# Fitting a nanobody to a DUF35 protein

A tryptophan in a loop, offering a broad aromatic face, was the most distinctive residue of this site on a DUF35 domain-containing protein from Actinomycetes. The binder was a nanobody, and each new design was compared with the best one so far, called the working design. All structures and binding outcomes described here were computed, not measured.

Target sequence: MSAHEFTNTRDRPRLDRDSGRLVGTRCTECGAVSWPGRAVCYRCGQATMAISEFANRGRILSYTTVWVARPGLAPPYTLGQIQLDDDGPLVFGHIRELGDGTRVPVPVRMVVADTDDAVPPFWFEPA

Starting nanobody: QVQLQESGGGLVQAGGSLRLSCAASGNISSGRSMGWYRQAPGKEREFVAAINSFGRTGYADSVKGRFTISRDNAKNTVYLQMNSLKPEDTAVYYCASANSYYWGQGTQVTVSS

In silico complex, binder last:
Amino acid sequence: MSAHEFTNTRDRPRLDRDSGRLVGTRCTECGAVSWPGRAVCYRCGQATMAISEFANRGRILSYTTVWVARPGLAPPYTLGQIQLDDDGPLVFGHIRELGDGTRVPVPVRMVVADTDDAVPPFWFEPA
Amino acid sequence: QVQLQESGGGLVQAGGSLRLSCAASGNISSGRSMGWYRQAPGKEREFVAAINSFGRTGYADSVKGRFTISRDNAKNTVYLQMNSLKPEDTAVYYCASANSYYWGQGTQVTVSS
């Protein structure tokens, strides 16, 4: 099973389109998680990070909407911090279908774009 | 699905006024921020104005004092009142909804001197 997302490099986020889940690393010694993945555990300092798939549900902890941005992805868009379930990582990602003034935390599900070259390739929506 | 439908564009002389409308449909919540963008030929799309569901507004410097964004939540519609129009305001105007990543097809505004 190959993850195909931003490319399979050490520094880049990974998304497994078949499972619909983010792929990063979890320390086999202390359980610390990272997305994007890391070779060395940031908590205990050992080279014990193993590849792990993460939950495709979680909660928004904070968010903001961008109306004016530099060239690139055309605004408006909403970004936030999402805590993935099952002791998953805290990820920064796009959020859709969220009403103004929605109180955090907000339960969400991950949605994967239909095409490999979409920007963003995934986002979160209220569950 | 969210759908956005702009209307109210047309040809107007410099100094004139137009009112654009953006009707939102589908399952869009009336609690969403809405905005207007414009794109002149050969230029990048630029921000014009935005309004959140609580009525707070923001404007591009180039239109402050001349344009007013407002909304009618009962009709799920956003308006852009454009006064003191200049030839530089000539563009296709697009409505956008925050958090839904949808755009309308746009409405042409042409300001003649």
């Amino acid at each position: 099973m190959s993850a195909h997302e931003f490319t399979n490099t050490r520094d880049r986020p990974r998304l497994d389109r078949d499972s619909g889940r983010l792929v990063g690393t979890r320390c086999t010694e202390c359980g610390a998680v990272s997305w994007p993945g890391r070779a060395v555990c940031y908590r205990c300092g050992q080279a014990t990070m193993a590849i792990s798939e993460f939950a495709n549900r979680g909660r928004i902890l904070s968010y903001t909407t961008v109306w004016v941005a530099r060239p690139g992805l055309a605004p408006p868009y909403t970004l936030g911090q999402i805590q993935l379930d099952d002791d998953g990582p805290l990820v920064f990602g796009h959020i859709r279908e969220l009403g103004d003034g929605t109180r955090v935390p907000v339960p969400v599900r991950m949605v994967v774009a239909d095409t490999d070259d979409a920007v963003p390739p995934f986002w979160f929506e209220p569950a | 699905q969210v759908q956005l439908q702009e209307s109210g564009g047309g040809l107007v002389q410099a100094g004139g006024s137009l009112r654009l409308s953006c009707a939102a449909s589908g399952n869009i919540s009336s609690g969403r921020s809405m905005g207007w963008y414009r794109q002149a030929p050969g230029k990048e799309r630029e921000f014009v104005a935005a309004i959140n569901s609580f009525g707070r507004t923001g404007y591009a410097d180039s239109v402050k004092g001349r344009f007013t964004i407002s909304r009618d939540n009962a009709k799920n519609t956003v308006y852009l009142q454009m006064n003191s129009l200049k030839p530089e305001d000539t563009a296709v105007y697009y409505c956008a909804s925050a958090n839904s990543y949808y755009w309308g097809q746009g409405t042409q505004v042409t300001v003649s001197s």

Residues are numbered sequentially along each chain, not by an antibody scheme.

## CDR3 and the target's loops

The first design introduced A98V/N99Q in CDR3. The starting nanobody had no reliable placement on the target, so its Ala98 and Asn99 had no contacts to assign. The pair was predicted to stabilize the complex and was carried forward.

Val98 rested against target Pro76. Gln99 packed against target Glu97, paired with it backbone to backbone, and hydrogen-bonded to the target's Asp100 and Leu98 backbone. Added nonpolar surface and a longer-reaching amide may both have contributed.

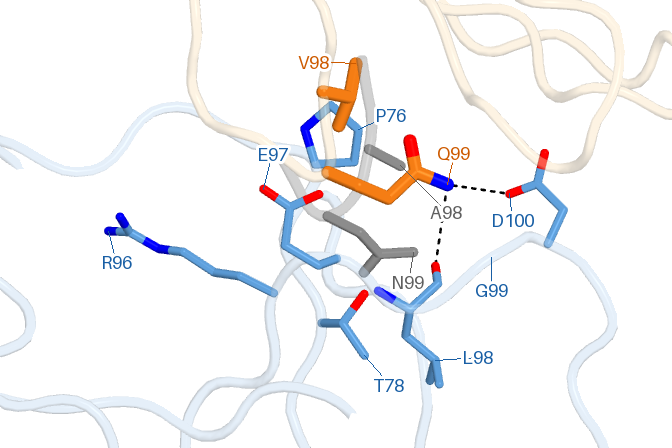
A98V/N99Q near target Pro76, Glu97, Leu98 and Asp100, with old side chains gray, new ones orange and target residues blue. Throughout, dashed lines are the polar contacts of just the one model drawn; the text counts only contacts that most of the models share.

## Around target Trp67, Pro76 and Glu97

A50F enlarged a CDR2 alanine that lay against target Trp67 and Pro76. The design ranked far worse, and no dependable bound structure emerged. Although aromatic rings often pack well with tryptophan and proline, this spot probably lacked room for one.

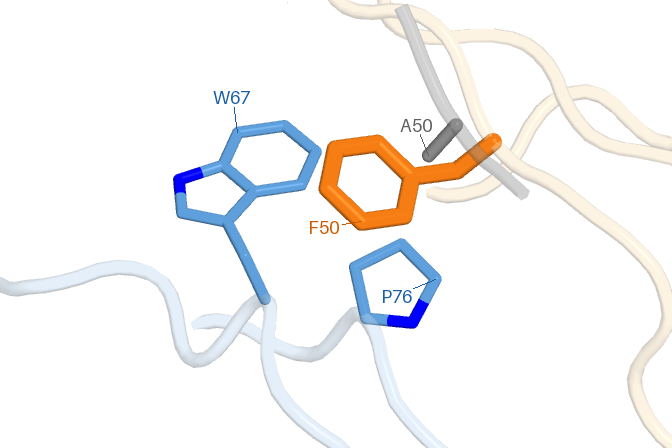
A50F beside target Trp67 and Pro76.

G31P/Y101W changed Gly31, which shared a backbone hydrogen bond with target Asp100, and Tyr101, which leaned on target Tyr77 and Arg96. Predicted binding was greatly reduced, and the nanobody's position became uncertain. Proline restricts the backbone and lacks an amide hydrogen, while tryptophan needs more space than tyrosine, so either could have been responsible.

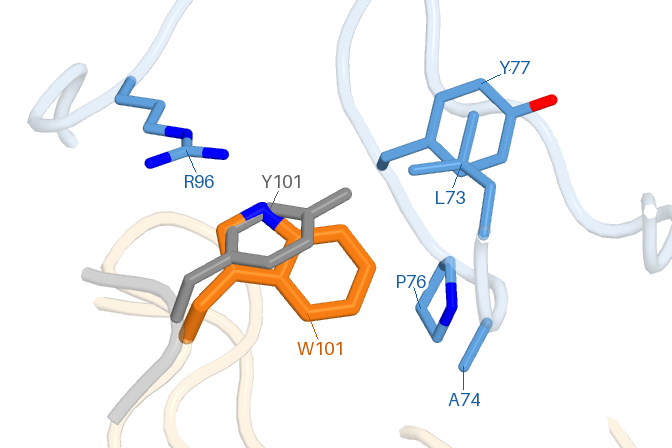
Y101W near target Pro76, Tyr77 and Arg96.

In CDR3, S100N replaced a serine that hydrogen-bonded to target Glu97. This substitution alone was expected to hurt badly, leaving no trustworthy pose. Asparagine also forms hydrogen bonds, so the short reach and geometry of the hydroxyl probably mattered more than polarity itself.

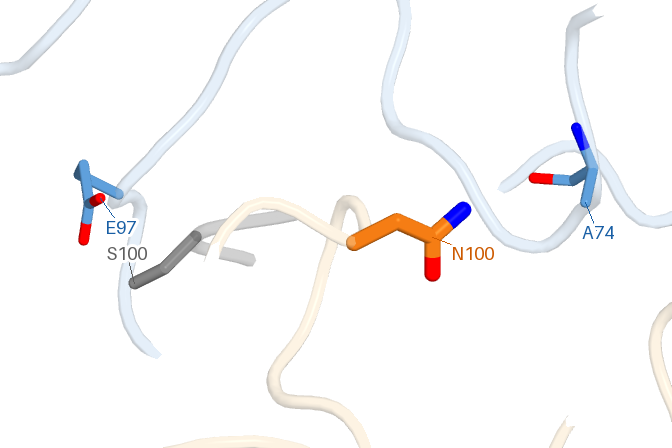
S100N laid onto the earlier design's pose, near target Ala74 and Glu97.

R32K/Y101L altered Arg32, which formed a salt bridge with target Glu97, and the tyrosine lying on target Tyr77 and Arg96. The variant was predicted to bind far more weakly and could not be placed reliably. Lysine kept the charge, so the cost may have come from its different shape, the missing ring at binder position 101, or both.

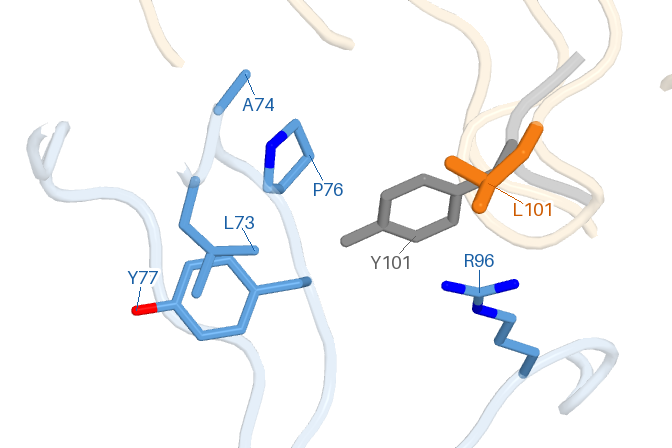
Y101L near target Pro76, Tyr77 and Arg96.

V98F put a ring in place of the valine touching target Pro76. It ranked far worse, with no clear binding arrangement. The space at binder position 98 seemed to suit a compact hydrophobic group.

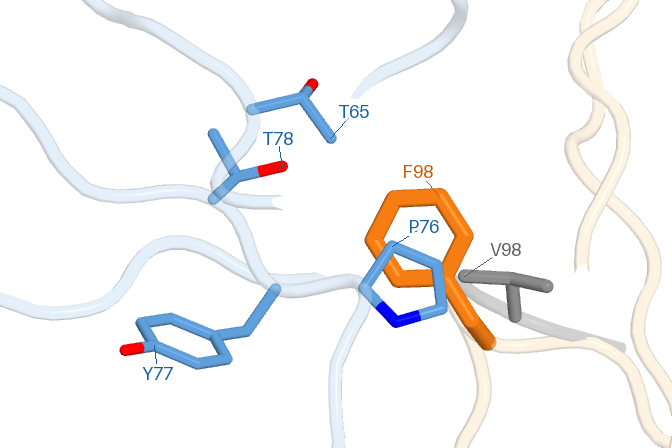
V98F among target Thr65, Pro76, Tyr77 and Thr78.

## CDR1 and CDR2 facing target Asp100

S33M/A50P replaced Ser33, a hydrogen-bond partner of target Asp100, and Ala50, next to target Trp67 and Pro76. Together they were predicted to destabilize the complex severely, and its geometry was unresolved. Methionine had no hydroxyl to offer the aspartate, and proline may have distorted the start of CDR2.

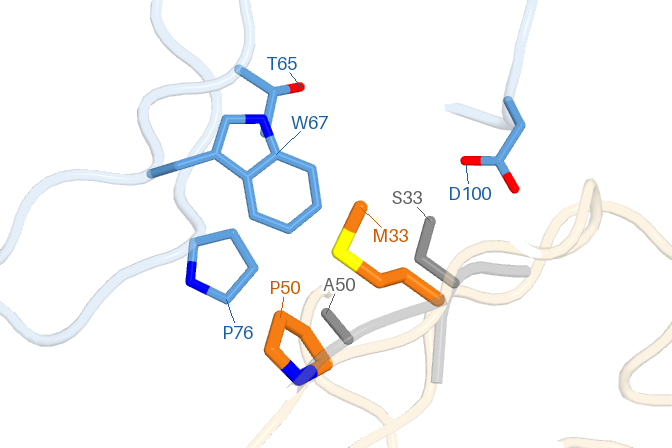
S33M/A50P near target Trp67, Pro76 and Asp100.

N52G/G58R involved two light contacts: Asn52 grazed target Asp100, and Gly58 grazed target Trp67. Predicted binding fell sharply, without a credible pose. Such faint contacts did not explain the loss, though adding one glycine and removing another could have changed the shape of CDR2.

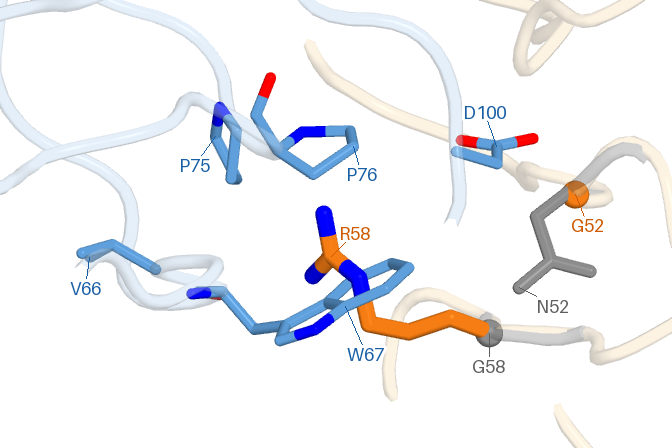
N52G/G58R laid onto the earlier design's pose, near target Trp67, Pro76 and Asp100.

Next came G31Q/F54R, at the glycine bonded to the backbone of target Asp100 and the phenylalanine covering target Asp100 and Gly101. This design ranked far worse and had no well-defined placement. Arginine might seem a natural partner for aspartate, but the ring's packing or the glycine's backbone freedom may have been worth more.

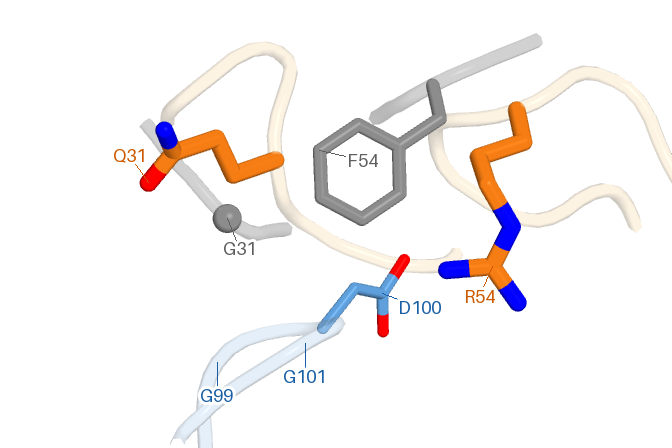
G31Q/F54R beside target Gly99, Asp100 and Gly101.

N52F/F54L exchanged Asn52, at the fringe of target Asp100, and Phe54, against target Asp100 and Gly101. The combination was expected to hurt greatly, and its contacts could not be established. A rigid ring may have crowded binder position 52, or leucine may have covered the target loop less well.

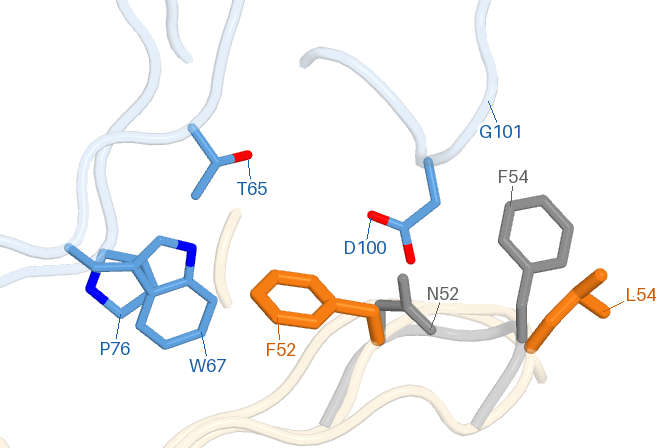
N52F/F54L laid onto the earlier design's pose, near target Trp67, Asp100 and Gly101.

R32F/N52M replaced the arginine salt-bridged to target Glu97 and the asparagine brushing target Asp100. Predicted binding was greatly improved, and this became the working design.

Phe32 lay across target Glu97 and Gly99, while Met52 touched both target Trp67 and Asp100. The backbone of binder Ser33 gained a hydrogen bond to that aspartate, although binder Tyr37 and Tyr101 stopped packing against target Pro75 and Tyr77, respectively. Exposed salt bridges often contribute little because water competes for the charges, so the new packing may have outweighed this one. Flexible methionine may also have fitted where a ring could not, but neither substitution was tested alone.

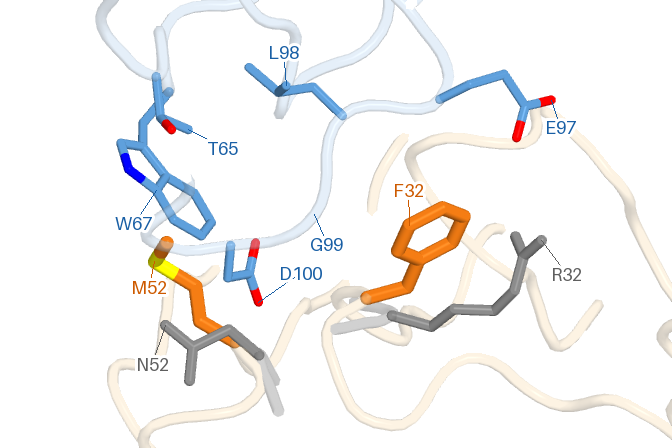
R32F/N52M with target Trp67, Glu97, Gly99 and Asp100.

S33Y/S53G changed two serines, each hydrogen-bonded to target Asp100 through both side chain and backbone. The result ranked far worse than the new working design, with no reliable structure for the complex. Tyrosine carried its hydroxyl much farther out and glycine had none, which probably disrupted the bonding around the aspartate.

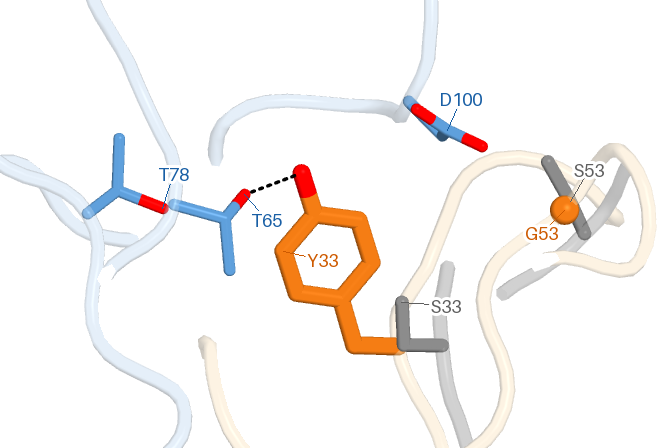
S33Y/S53G near target Thr65, Thr78 and Asp100.

## Along CDR1

I28T made a CDR1 isoleucine smaller and more polar at a position with no persistent target contact. The nanobody was predicted to bind far more weakly, and its placement became doubtful. Interface contacts offered no explanation; the isoleucine may have supported the loop from within.

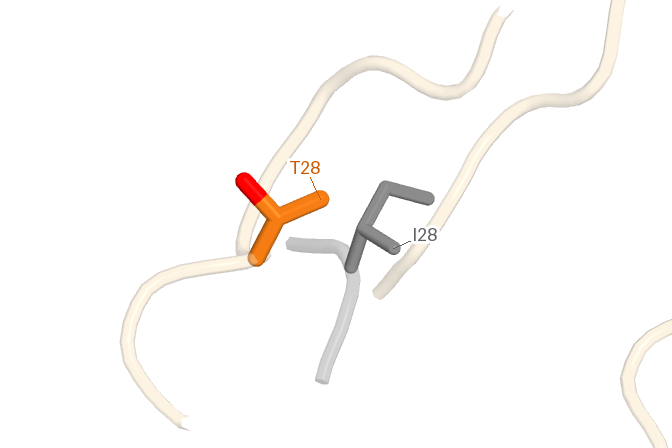
I28T laid onto the earlier design's pose, with no target residue close enough to draw.

S33T added a methyl group to a serine that held target Asp100 through its hydroxyl and backbone. The substitution was expected to help, and it joined the working design. Thr33 kept the same hydrogen bonds, so no new contact accounted for the gain. Its branched side chain may have steadied the hydroxyl in a useful orientation.

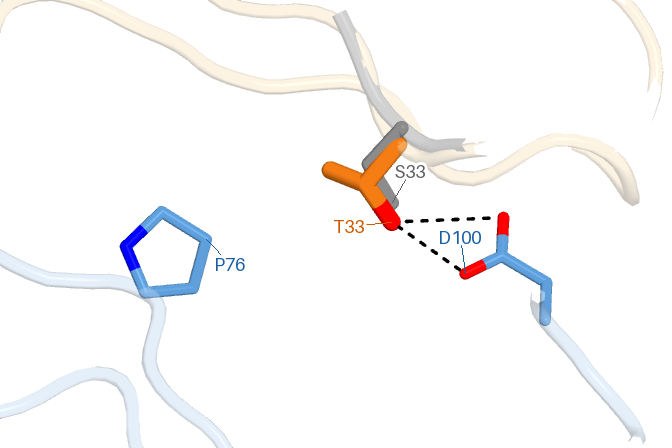
S33T near target Pro76 and Asp100.

## The flanks at target Trp67 and Arg96

T57H changed a CDR2 threonine that only skimmed target Trp67. Predicted binding was essentially unchanged, and the working design kept its threonine. His57 made similarly marginal contact, suggesting that neither side chain contributed much to the interface.

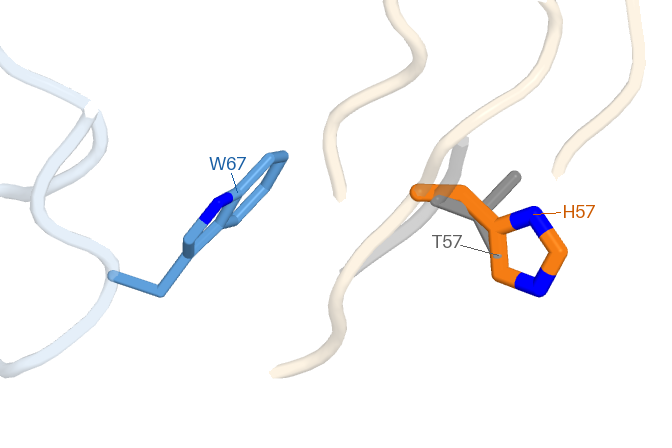
T57H beside target Trp67.

A50I/G58Y enlarged Ala50, seated against target Trp67 and Pro76, and Gly58, just within reach of the same tryptophan. The design ranked far worse.

Both new side chains packed against target Trp67, but Ile50 no longer met target Pro76. Binder Phe47 lost its packing with target Pro75 and Pro76, and binder Thr33 lost its backbone bond to target Asp100. Meanwhile, binder Tyr101 gained contact with target Leu73 and a hydrogen bond to the backbone of target Ala74. The extra bulk apparently shifted the nanobody, trading established contacts for less useful ones.

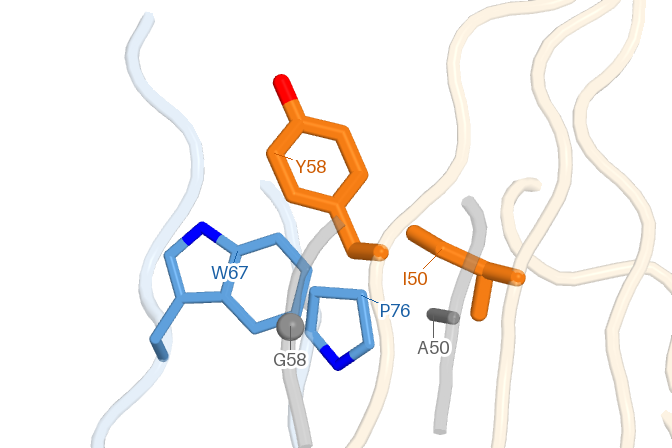
A50I/G58Y beside target Trp67 and Pro76.

F32P/Y101K replaced two aromatic residues: Phe32, over target Glu97 and Gly99, and Tyr101, against target Arg96. Predicted binding was reduced, so the pair was not kept. Pro32 made only glancing contact with target Asp100, while Lys101 still lay along target Arg96. Lost ring packing, neighboring positive charges or both could have caused the decline.

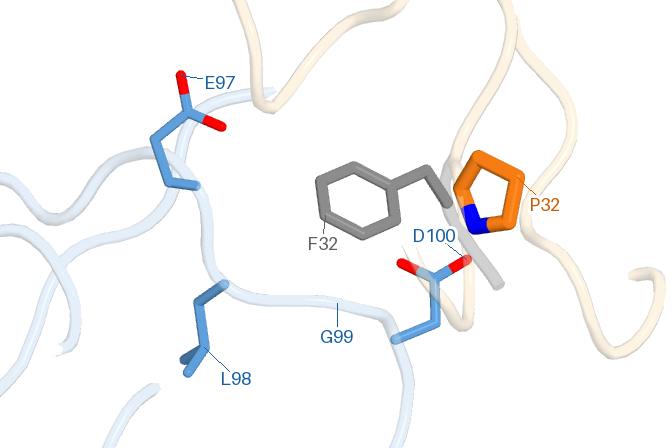
F32P near target Glu97, Leu98, Gly99 and Asp100.

## The whole interface

The best design combined R32F/S33T/N52M/A98V/N99Q. It ranked far better than the starting nanobody, and its interface was predicted with confidence.

Final sequence: QVQLQESGGGLVQAGGSLRLSCAASGNISSGFTMGWYRQAPGKEREFVAAIMSFGRTGYADSVKGRFTISRDNAKNTVYLQMNSLKPEDTAVYYCASVQSYYWGQGTQVTVSS

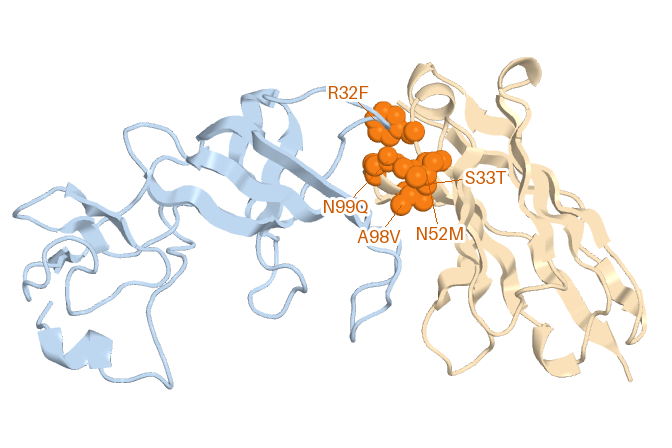
The final complex, with the target pale blue, the binder pale orange and side chains that differ from the start as orange spheres.

The predictions favored a binder that surrounded target Asp100 with hydrogen bonds, supplied by the Gly31 backbone, the small hydroxyl-bearing residues Thr33 and Ser53, and the amide of Gln99. Binder Gln99 and Ser100 also held target Glu97. Around this polar center, the favored design used aromatic side chains at binder positions 32, 54 and 101 to cover the target loop, and a flexible methionine at 52 to span target Asp100 and Trp67.

At the target's patch of Trp67, Pro75 and Pro76, the predictions favored compact nonpolar side chains at binder positions 50 and 98. These sat alongside contacts from framework Tyr37 and Phe47 and from CDR2 Arg56, none of which was varied.

The clearest things to avoid were phenylalanine at binder position 50 or 98, asparagine in place of Ser100, and threonine in place of Ile28, even though that residue had no steady target contact. Paired substitutions also argued, less directly, against replacing the binder's Gly31, Phe54, Gly58 or Tyr101, or giving up the short hydroxyl side chains facing target Asp100.